# Substitutions in a minibinder against a HicA family toxin

The target was a type II toxin-antitoxin system HicA family toxin from Aureispira.

Target sequence, possibly a single domain: MAKRKLKYTPANLKKLENLFKEVGYKIIYEKGHFNSGYCIVNERKTIVVNKFYKTDTRITCLLTILNEIEVSIEDLEPETGTFYQDLDF

Starting binder sequence: SIRVEYIPTPDYTKVNIIMIEDGKEIGYPVLILKKGYTKPIKDIVKEFLRKVMGMDLSDVEFDEKYYIVN

Backbone model:
Amino acid sequence: MAKRKLKYTPANLKKLENLFKEVGYKIIYEKGHFNSGYCIVNERKTIVVNKFYKTDTRITCLLTILNEIEVSIEDLEPETGTFYQDLDF
Amino acid sequence: SIRVEYIPTPDYTKVNIIMIEDGKEIGYPVLILKKGYTKPIKDIVKEFLRKVMGMDLSDVEFDEKYYIVN
């Protein structure tokens, strides 16, 4: 399978959200003066994205976080693993 | 104690929040800030930790440092 650049669509946003959930992250969308962030405290994993962002900005935030964390392919369902391996971020 | 490190990149500022208790790192929240934020970063960090982690940091001293990312 050839790698493909990710298009910023609602379907791809949902796939990204599912990826993080499979890795064990709780995703919240919250009002605040931040763009996004993540935390790992006592092995609890949480991602926050500014709730007023639209699809393209939400995807950008999630890709930035994905580049900053470690993801084990064994933790992903097969379809999610294929999606993750095809990402160019 | 809480140590805050600012790491600017071309597209955003990464804010590492290092939570230390008894000389041991117990948590490592990371905040992503794009350009144009209009409040002191200290206030944004407190807001983030309160809303995301339920932490009350109203009287905690911050140790701010600035790192250049190559």

All structures and effects were computed, by predicting complexes and comparing their interfaces, and none was measured.

## Step 1: Y12->S, Y28->L and K39->Q

Binder loop residues Y12 and K39 rested against target T64 and H33, respectively, while Y28 in the third strand grazed target I40. Replacing them was expected to reduce affinity, so the starting sequence remained the working design. The variant could not be placed reliably, leaving the cause unclear.

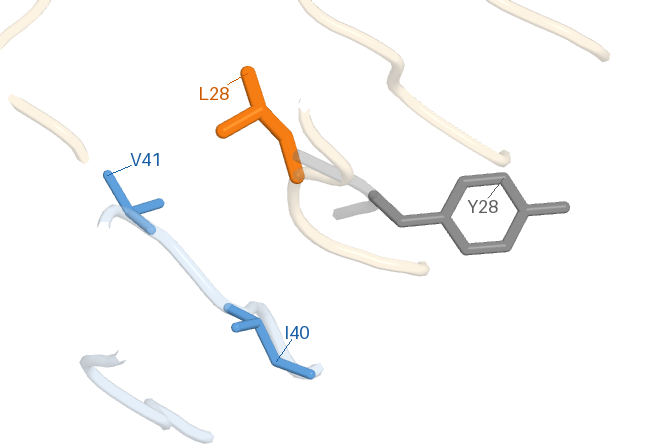
Y28->L near target I40 and V41, with the old side chain gray, the new one orange and target residues blue. Only one of the repeated predictions is pictured each time, with dashes for its possible hydrogen bonds; a bond that most other predictions lack is treated as absent in the text.

## Step 2: Y12->Q, L33->N and I44->P

In the binder's loops, Y12 touched target T64 and L33 touched target F34; helix residue I44 met target H33 and F34. The modelled interface deteriorated sharply, and the set was dropped. No dependable pose emerged, but proline may have disrupted the helix while removing a hydrophobic contact.

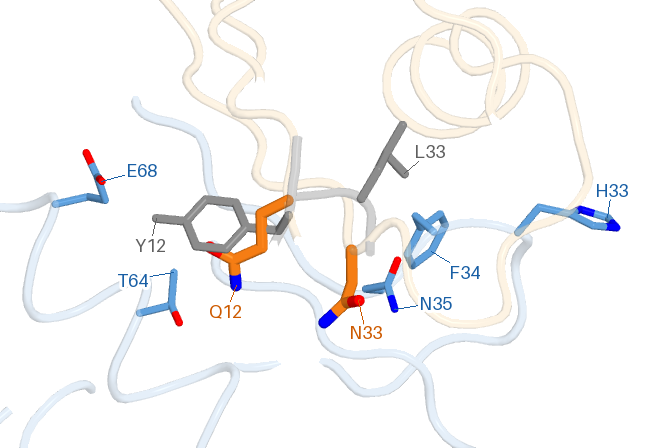
L33->N and Y12->Q, overlaid on the earlier pose, with target H33, F34, N35, T64 and E68.

## Step 3: K51->R

The binder's helical K51 lay against target E30 and hydrogen-bonded to the backbone of target K31. Predicted affinity was essentially unchanged, and lysine stayed. Arginine preserved the charge and hydrogen bond while shifting its packing to target K31, which probably made it an even exchange.

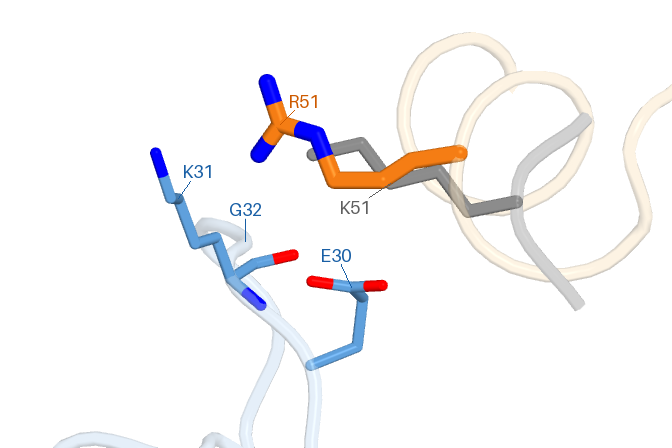
K51->R beside target E30, K31 and G32.

## Step 4: Y28->Q, I32->F and K34->P

On the binder's third strand, Y28 brushed target I40, while I32 formed backbone hydrogen bonds with target N35 and S36 and packed against S36 and T64. Binder loop residue K34 touched and hydrogen-bonded to target N35. The modelled interface improved, and this became the working design.

F32 retained isoleucine's contacts and also reached target Y38, I65 and E68. P34 settled against target F34 and N35, whereas Q28 had no stable contact. The aromatic ring plausibly filled more of the surface while proline stiffened the loop, although neither was tested alone.

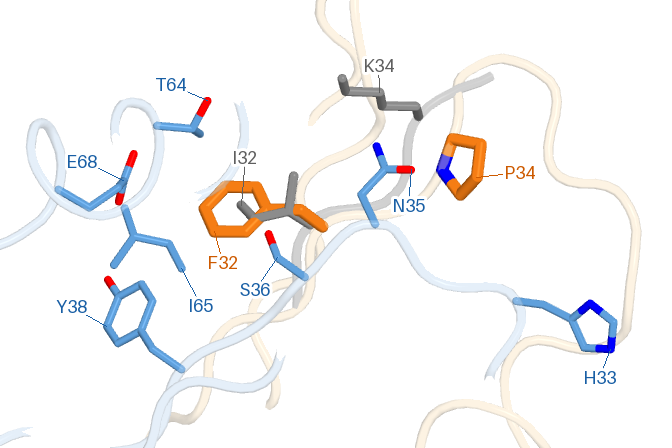
I32->F and K34->P with target N35, S36, Y38, T64, I65 and E68.

## Step 5: L31->I

Binder L31, in the third strand, leaned on target F34. Moving its side-chain branch left the modelled interface about as good as before, so leucine was retained. I31 only skimmed target F34, S36 and G37, suggesting that close packing here mattered little.

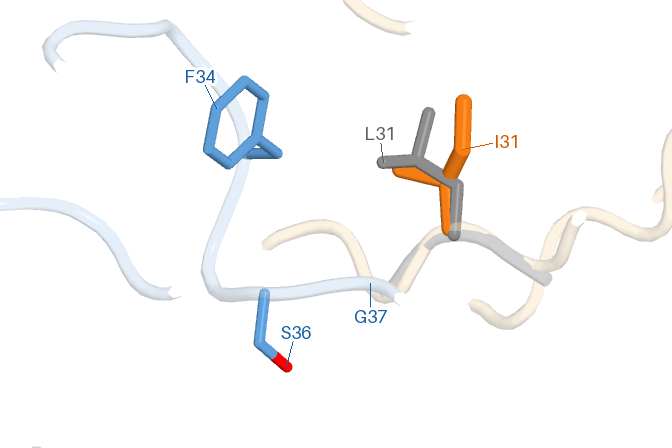
L31->I near target F34, S36 and G37.

## Step 6: K14->A, P34->R and F48->I

K14, in the binder's second strand, formed a salt bridge with target E68. Binder P34 contacted target F34 and N35, and helical F48 met target G37, Y38 and V48. These substitutions were expected to reduce affinity greatly and were discarded. The pose was uncertain, so the losses of a charge pair, loop rigidity and aromatic bulk all remained possible causes.

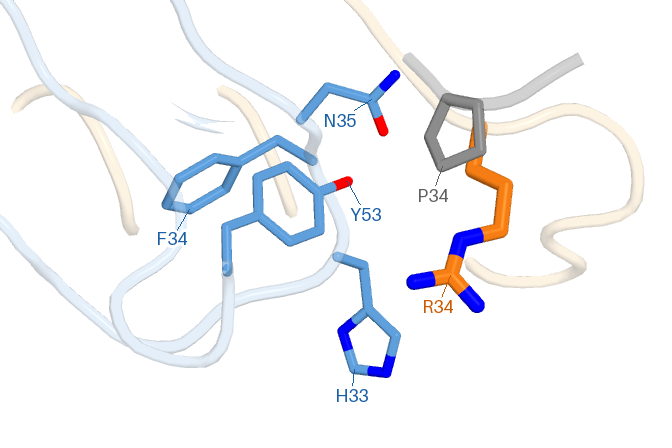
P34->R with target H33, F34, N35 and Y53.

## Step 7: P29->F and K51->R

Binder P29, in the third strand, sat against target C39. K51 made a salt bridge with target E30 and a hydrogen bond to the target K31 backbone. The pair was expected to enhance affinity and was carried forward.

F29 covered target Y38 and C39, and binder Q28 gained a backbone hydrogen bond with target I40. R51 hardly reached target E30. Since arginine alone had been neutral earlier, the likelier explanation was that replacing proline, which lacks a backbone NH, allowed better strand pairing.

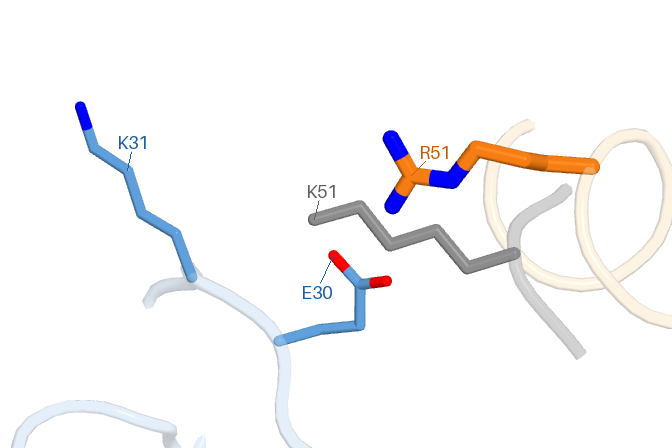
K51->R beside target E30 and K31.

## Step 8: F32->T, P34->N and Y37->K

Binder F32 spanned target S36, Y38, T64, I65 and E68. In the following loop, P34 lightly touched target H33 through N35, and Y37 grazed target H33. The modelled interface deteriorated severely, and the working design stood.

T32 kept the backbone bonds but packed only against target N35. N34 hydrogen-bonded to target Y53, and K37 found no lasting partner. The new polar contact apparently could not make up for the lost aromatic packing.

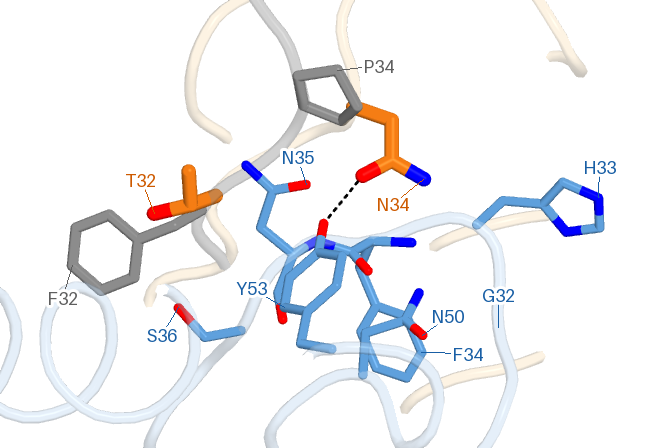
F32->T and P34->N with target G32 through S36, N50 and Y53.

## Step 9: T9->N, L31->I and D63->E

Neither binder T9, in a loop, nor D63, in the fourth strand, consistently touched the target; L31 now only brushed target F34, S36 and G37. A large improvement in the modelled interface brought all three substitutions into the working design.

The new residues contacted the target no more than the old. Elsewhere, binder F29 traded target Y38 for V41, and P34 regained packing against target F34 and N35, while other contacts disappeared. These shifts did not readily explain so large a gain.

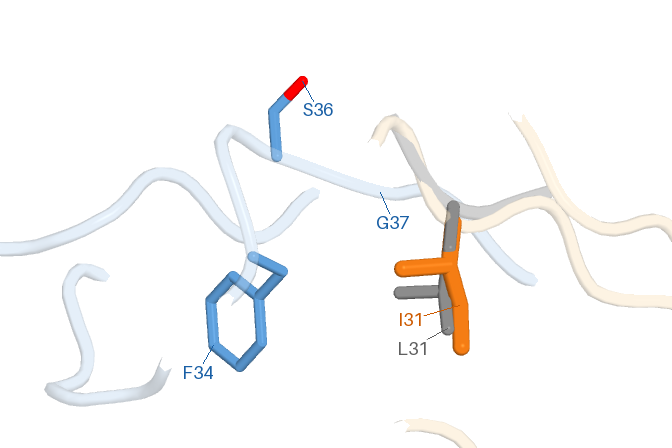
L31->I alongside target F34, S36 and G37.

## Step 10: K39->V

Binder loop residue K39 made only glancing contact with target H33. Valine was expected to reduce affinity substantially and was rejected. V39 had no persistent contact, and binder I44 and F48 both lost their packing against target F34. The short, branched side chain may have altered how the loop positioned the helix.

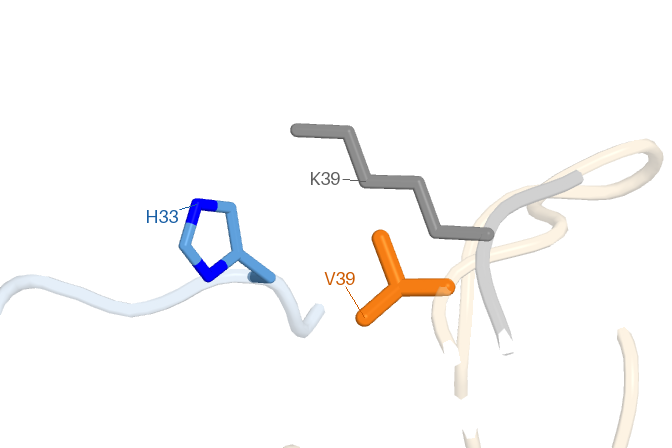
K39->V near target H33.

## Step 11: E47->N

From the binder's helix, E47 packed against target G32 and H33 and hydrogen-bonded to the histidine's backbone and side chain. The modelled interface deteriorated markedly, so glutamate stayed. N47 made no steady contact, and binder I44 came away from target H33 and F34. The shorter, neutral asparagine probably could not hold this target loop against the helix.

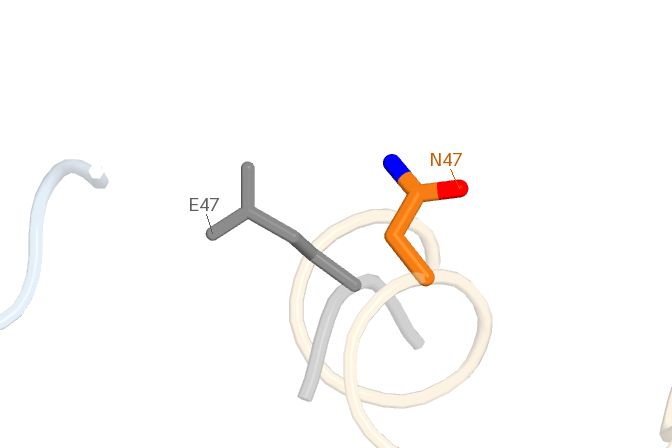
E47->N, with the old binder overlaid on the new pose and no target residue within drawing range.

## Step 12: I7->A

I7, in the binder's first strand, had no regular target partner. Trimming it to alanine was expected to enhance affinity, and the substitution was kept. A7 likewise stayed out of the interface, although binder L33 gained a backbone hydrogen bond to target N35. The effect was presumably indirect, by a route the contacts did not reveal.

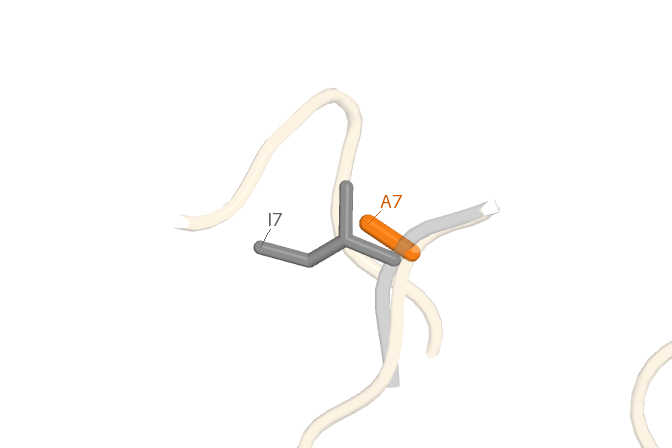
I7->A, with no target residue near enough to draw.

## Step 13: K39->V

In the updated working design, binder K39 hydrogen-bonded to target H33. With valine, the modelled interface again deteriorated steeply, and lysine remained. V39 offered no side-chain donor, binder I44 lost target H33, and backbone bonds to target N35 and N42 vanished. The repeat suggested that lysine supported the surrounding geometry beyond its own hydrogen bond.

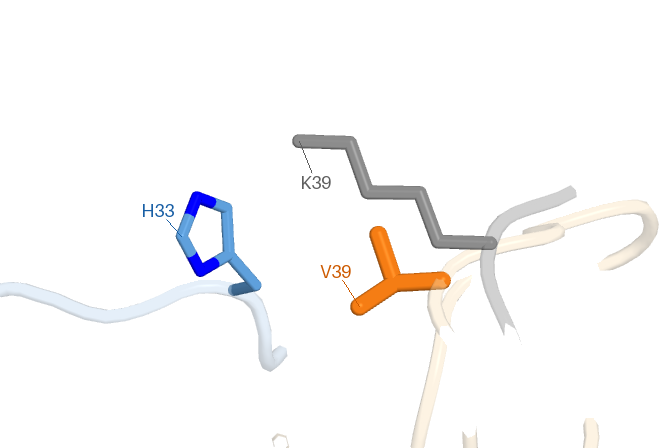
K39->V beside target H33.

## Step 14: E25->P, Q28->M and R51->A

On the binder's third strand, E25 had no stable contact and Q28 paired with the backbone of target I40. Helical R51 touched target K31 and bonded to its backbone. The modelled interface improved, and all three were adopted.

M28 kept the pairing and added packing against target Y38 and I40, a hydrophobic patch that plausibly suited methionine better than glutamine. P25 remained free of steady contact, and A51 met target E30. Their individual contributions were unresolved.

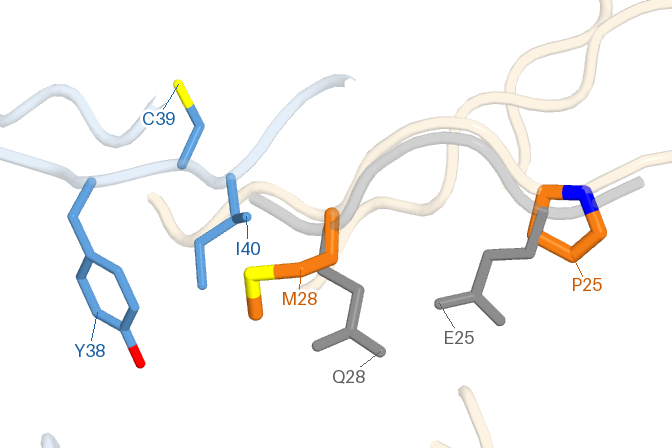
Q28->M and E25->P with target Y38, C39 and I40.

## Step 15: V30->F, F32->N and F48->I

Binder strand residue V30 paired with and packed against target Y38. F32 bridged the target's strand and helix, and F48 contacted target F34, G37 and V48. Expected to reduce affinity, this combination was set aside.

F30 merely reproduced valine's contacts, N32 retained only backbone bonds, and I48 reached only target F34. The added ring probably failed to compensate for those removed.

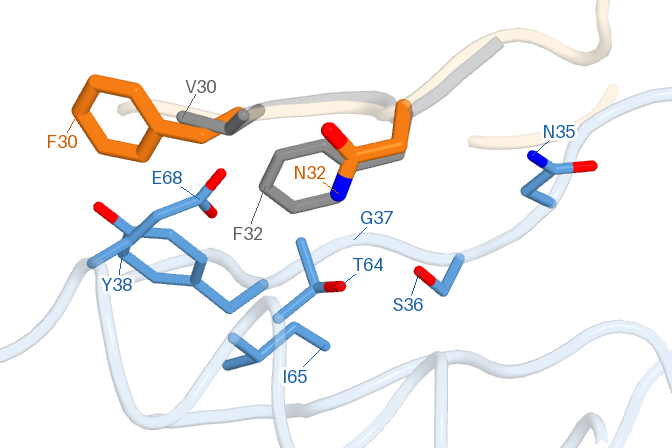
F32->N and V30->F with target N35 through Y38, T64, I65 and E68.

## Step 16: P25->E, F32->I and P34->K

These substitutions restored the binder's starting residues. P25 had no steady partner, F32 lay across target S36, Y38, T64, I65 and E68, and P34 nestled against target H33 through N35. The modelled interface deteriorated greatly, and none was kept.

I32 fell short of target Y38, I65 and E68, K34 engaged only target N35, and E25 added no contact. This supported the proposed value of binder F32 and P34 without separating them.

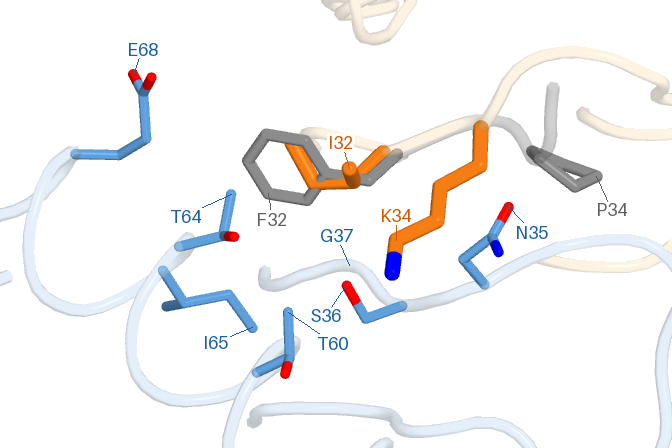
F32->I and P34->K with target N35, S36, G37, T60, T64, I65 and E68.

## Step 17: G27->L, P34->Q and F48->L

Binder G27, in the third strand, skimmed target I40 and V41. P34 adjoined target H33 through N35, and F48 met target F34, G37 and V48. A large reduction in affinity was expected, leaving the working design unchanged.

L27 gained packing against target C39 and V41, but Q34 scarcely met target N35 and L48 lost target G37. Binder I26, M28 and F29 also lost contacts, perhaps because L27 crowded the strand.

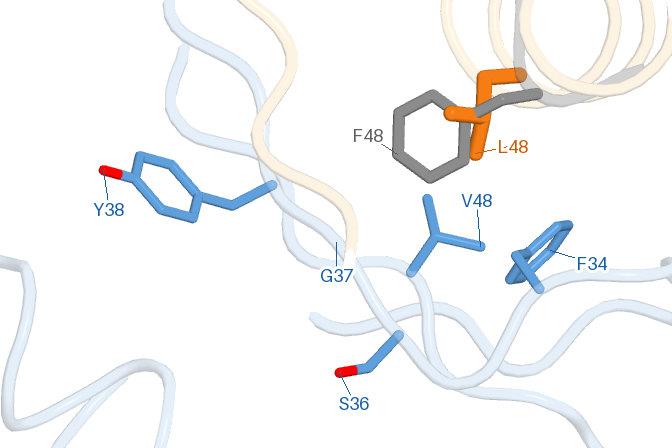
F48->L with target F34, S36, G37, Y38 and V48.

## Step 18: F29->W, F32->L and F48->S

Binder F29 covered target C39 and V41, F32 reached from target S36 and Y38 to the target's helix, and F48 rested on target F34, G37 and V48. The modelled interface deteriorated heavily, and the variant was dropped.

W29 found no additional partners, L32 lost target Y38, I65 and E68, and S48 only grazed target F34. Reduced packing at binder positions 32 and 48 was the likely cause.

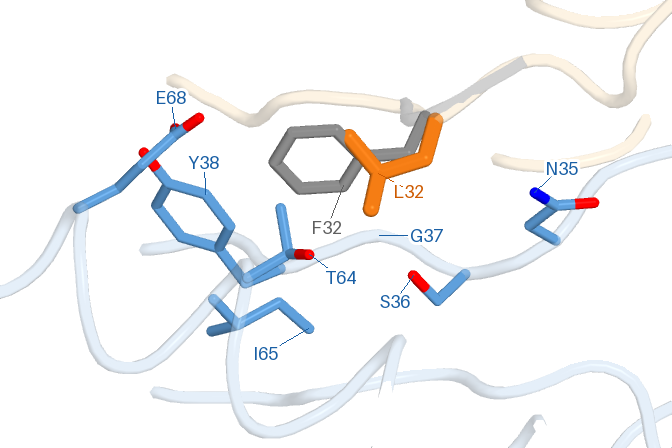
F32->L with target N35 through Y38, T64, I65 and E68.

## The final design

The best design came from step 14, and its confidently predicted interface was greatly improved over the start. It carried I7->A, T9->N, E25->P, Y28->M, P29->F, L31->I, I32->F, K34->P, K51->A and D63->E.

Final binder sequence: SIRVEYAPNPDYTKVNIIMIEDGKPIGMFVIFLPKGYTKPIKDIVKEFLRAVMGMDLSDVEFEEKYYIVN

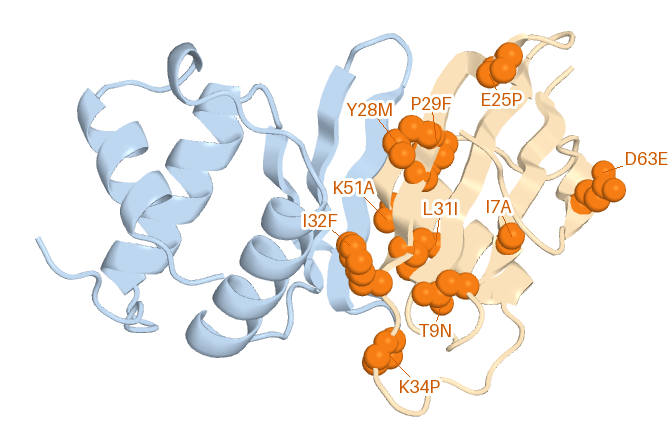
The final complex, with the target pale blue, the binder pale orange and side chains differing from the start as orange spheres.

## What the predictions favored

The predictions favored a binder strand pairing through positions 26, 28, 30 and 32 with the target backbone between N35 and N42. Hydrophobic side chains accompanied that pairing: M28 against target Y38 and I40, F29 against target C39 and V41, and F32 reaching target Y38 and the helix at T64, I65 and E68. Binder K14 supplied a positive partner for target E68.

Around target H33 and F34, the preferred binder had a rigid P34, a long, basic K39, a hydrophobic I44, a long, acidic E47 and an aromatic F48. Nonpolar V52 and M53 extended the helix's packing onto the target's strands, while binder positions 31 and 51 tolerated change.

The clearest substitutions to avoid were K39->V and E47->N, each expected to reduce affinity greatly on its own. Evidence from combined substitutions also argued against smaller side chains at binder positions 32 and 48, replacing P34, or putting proline into the helix at position 44.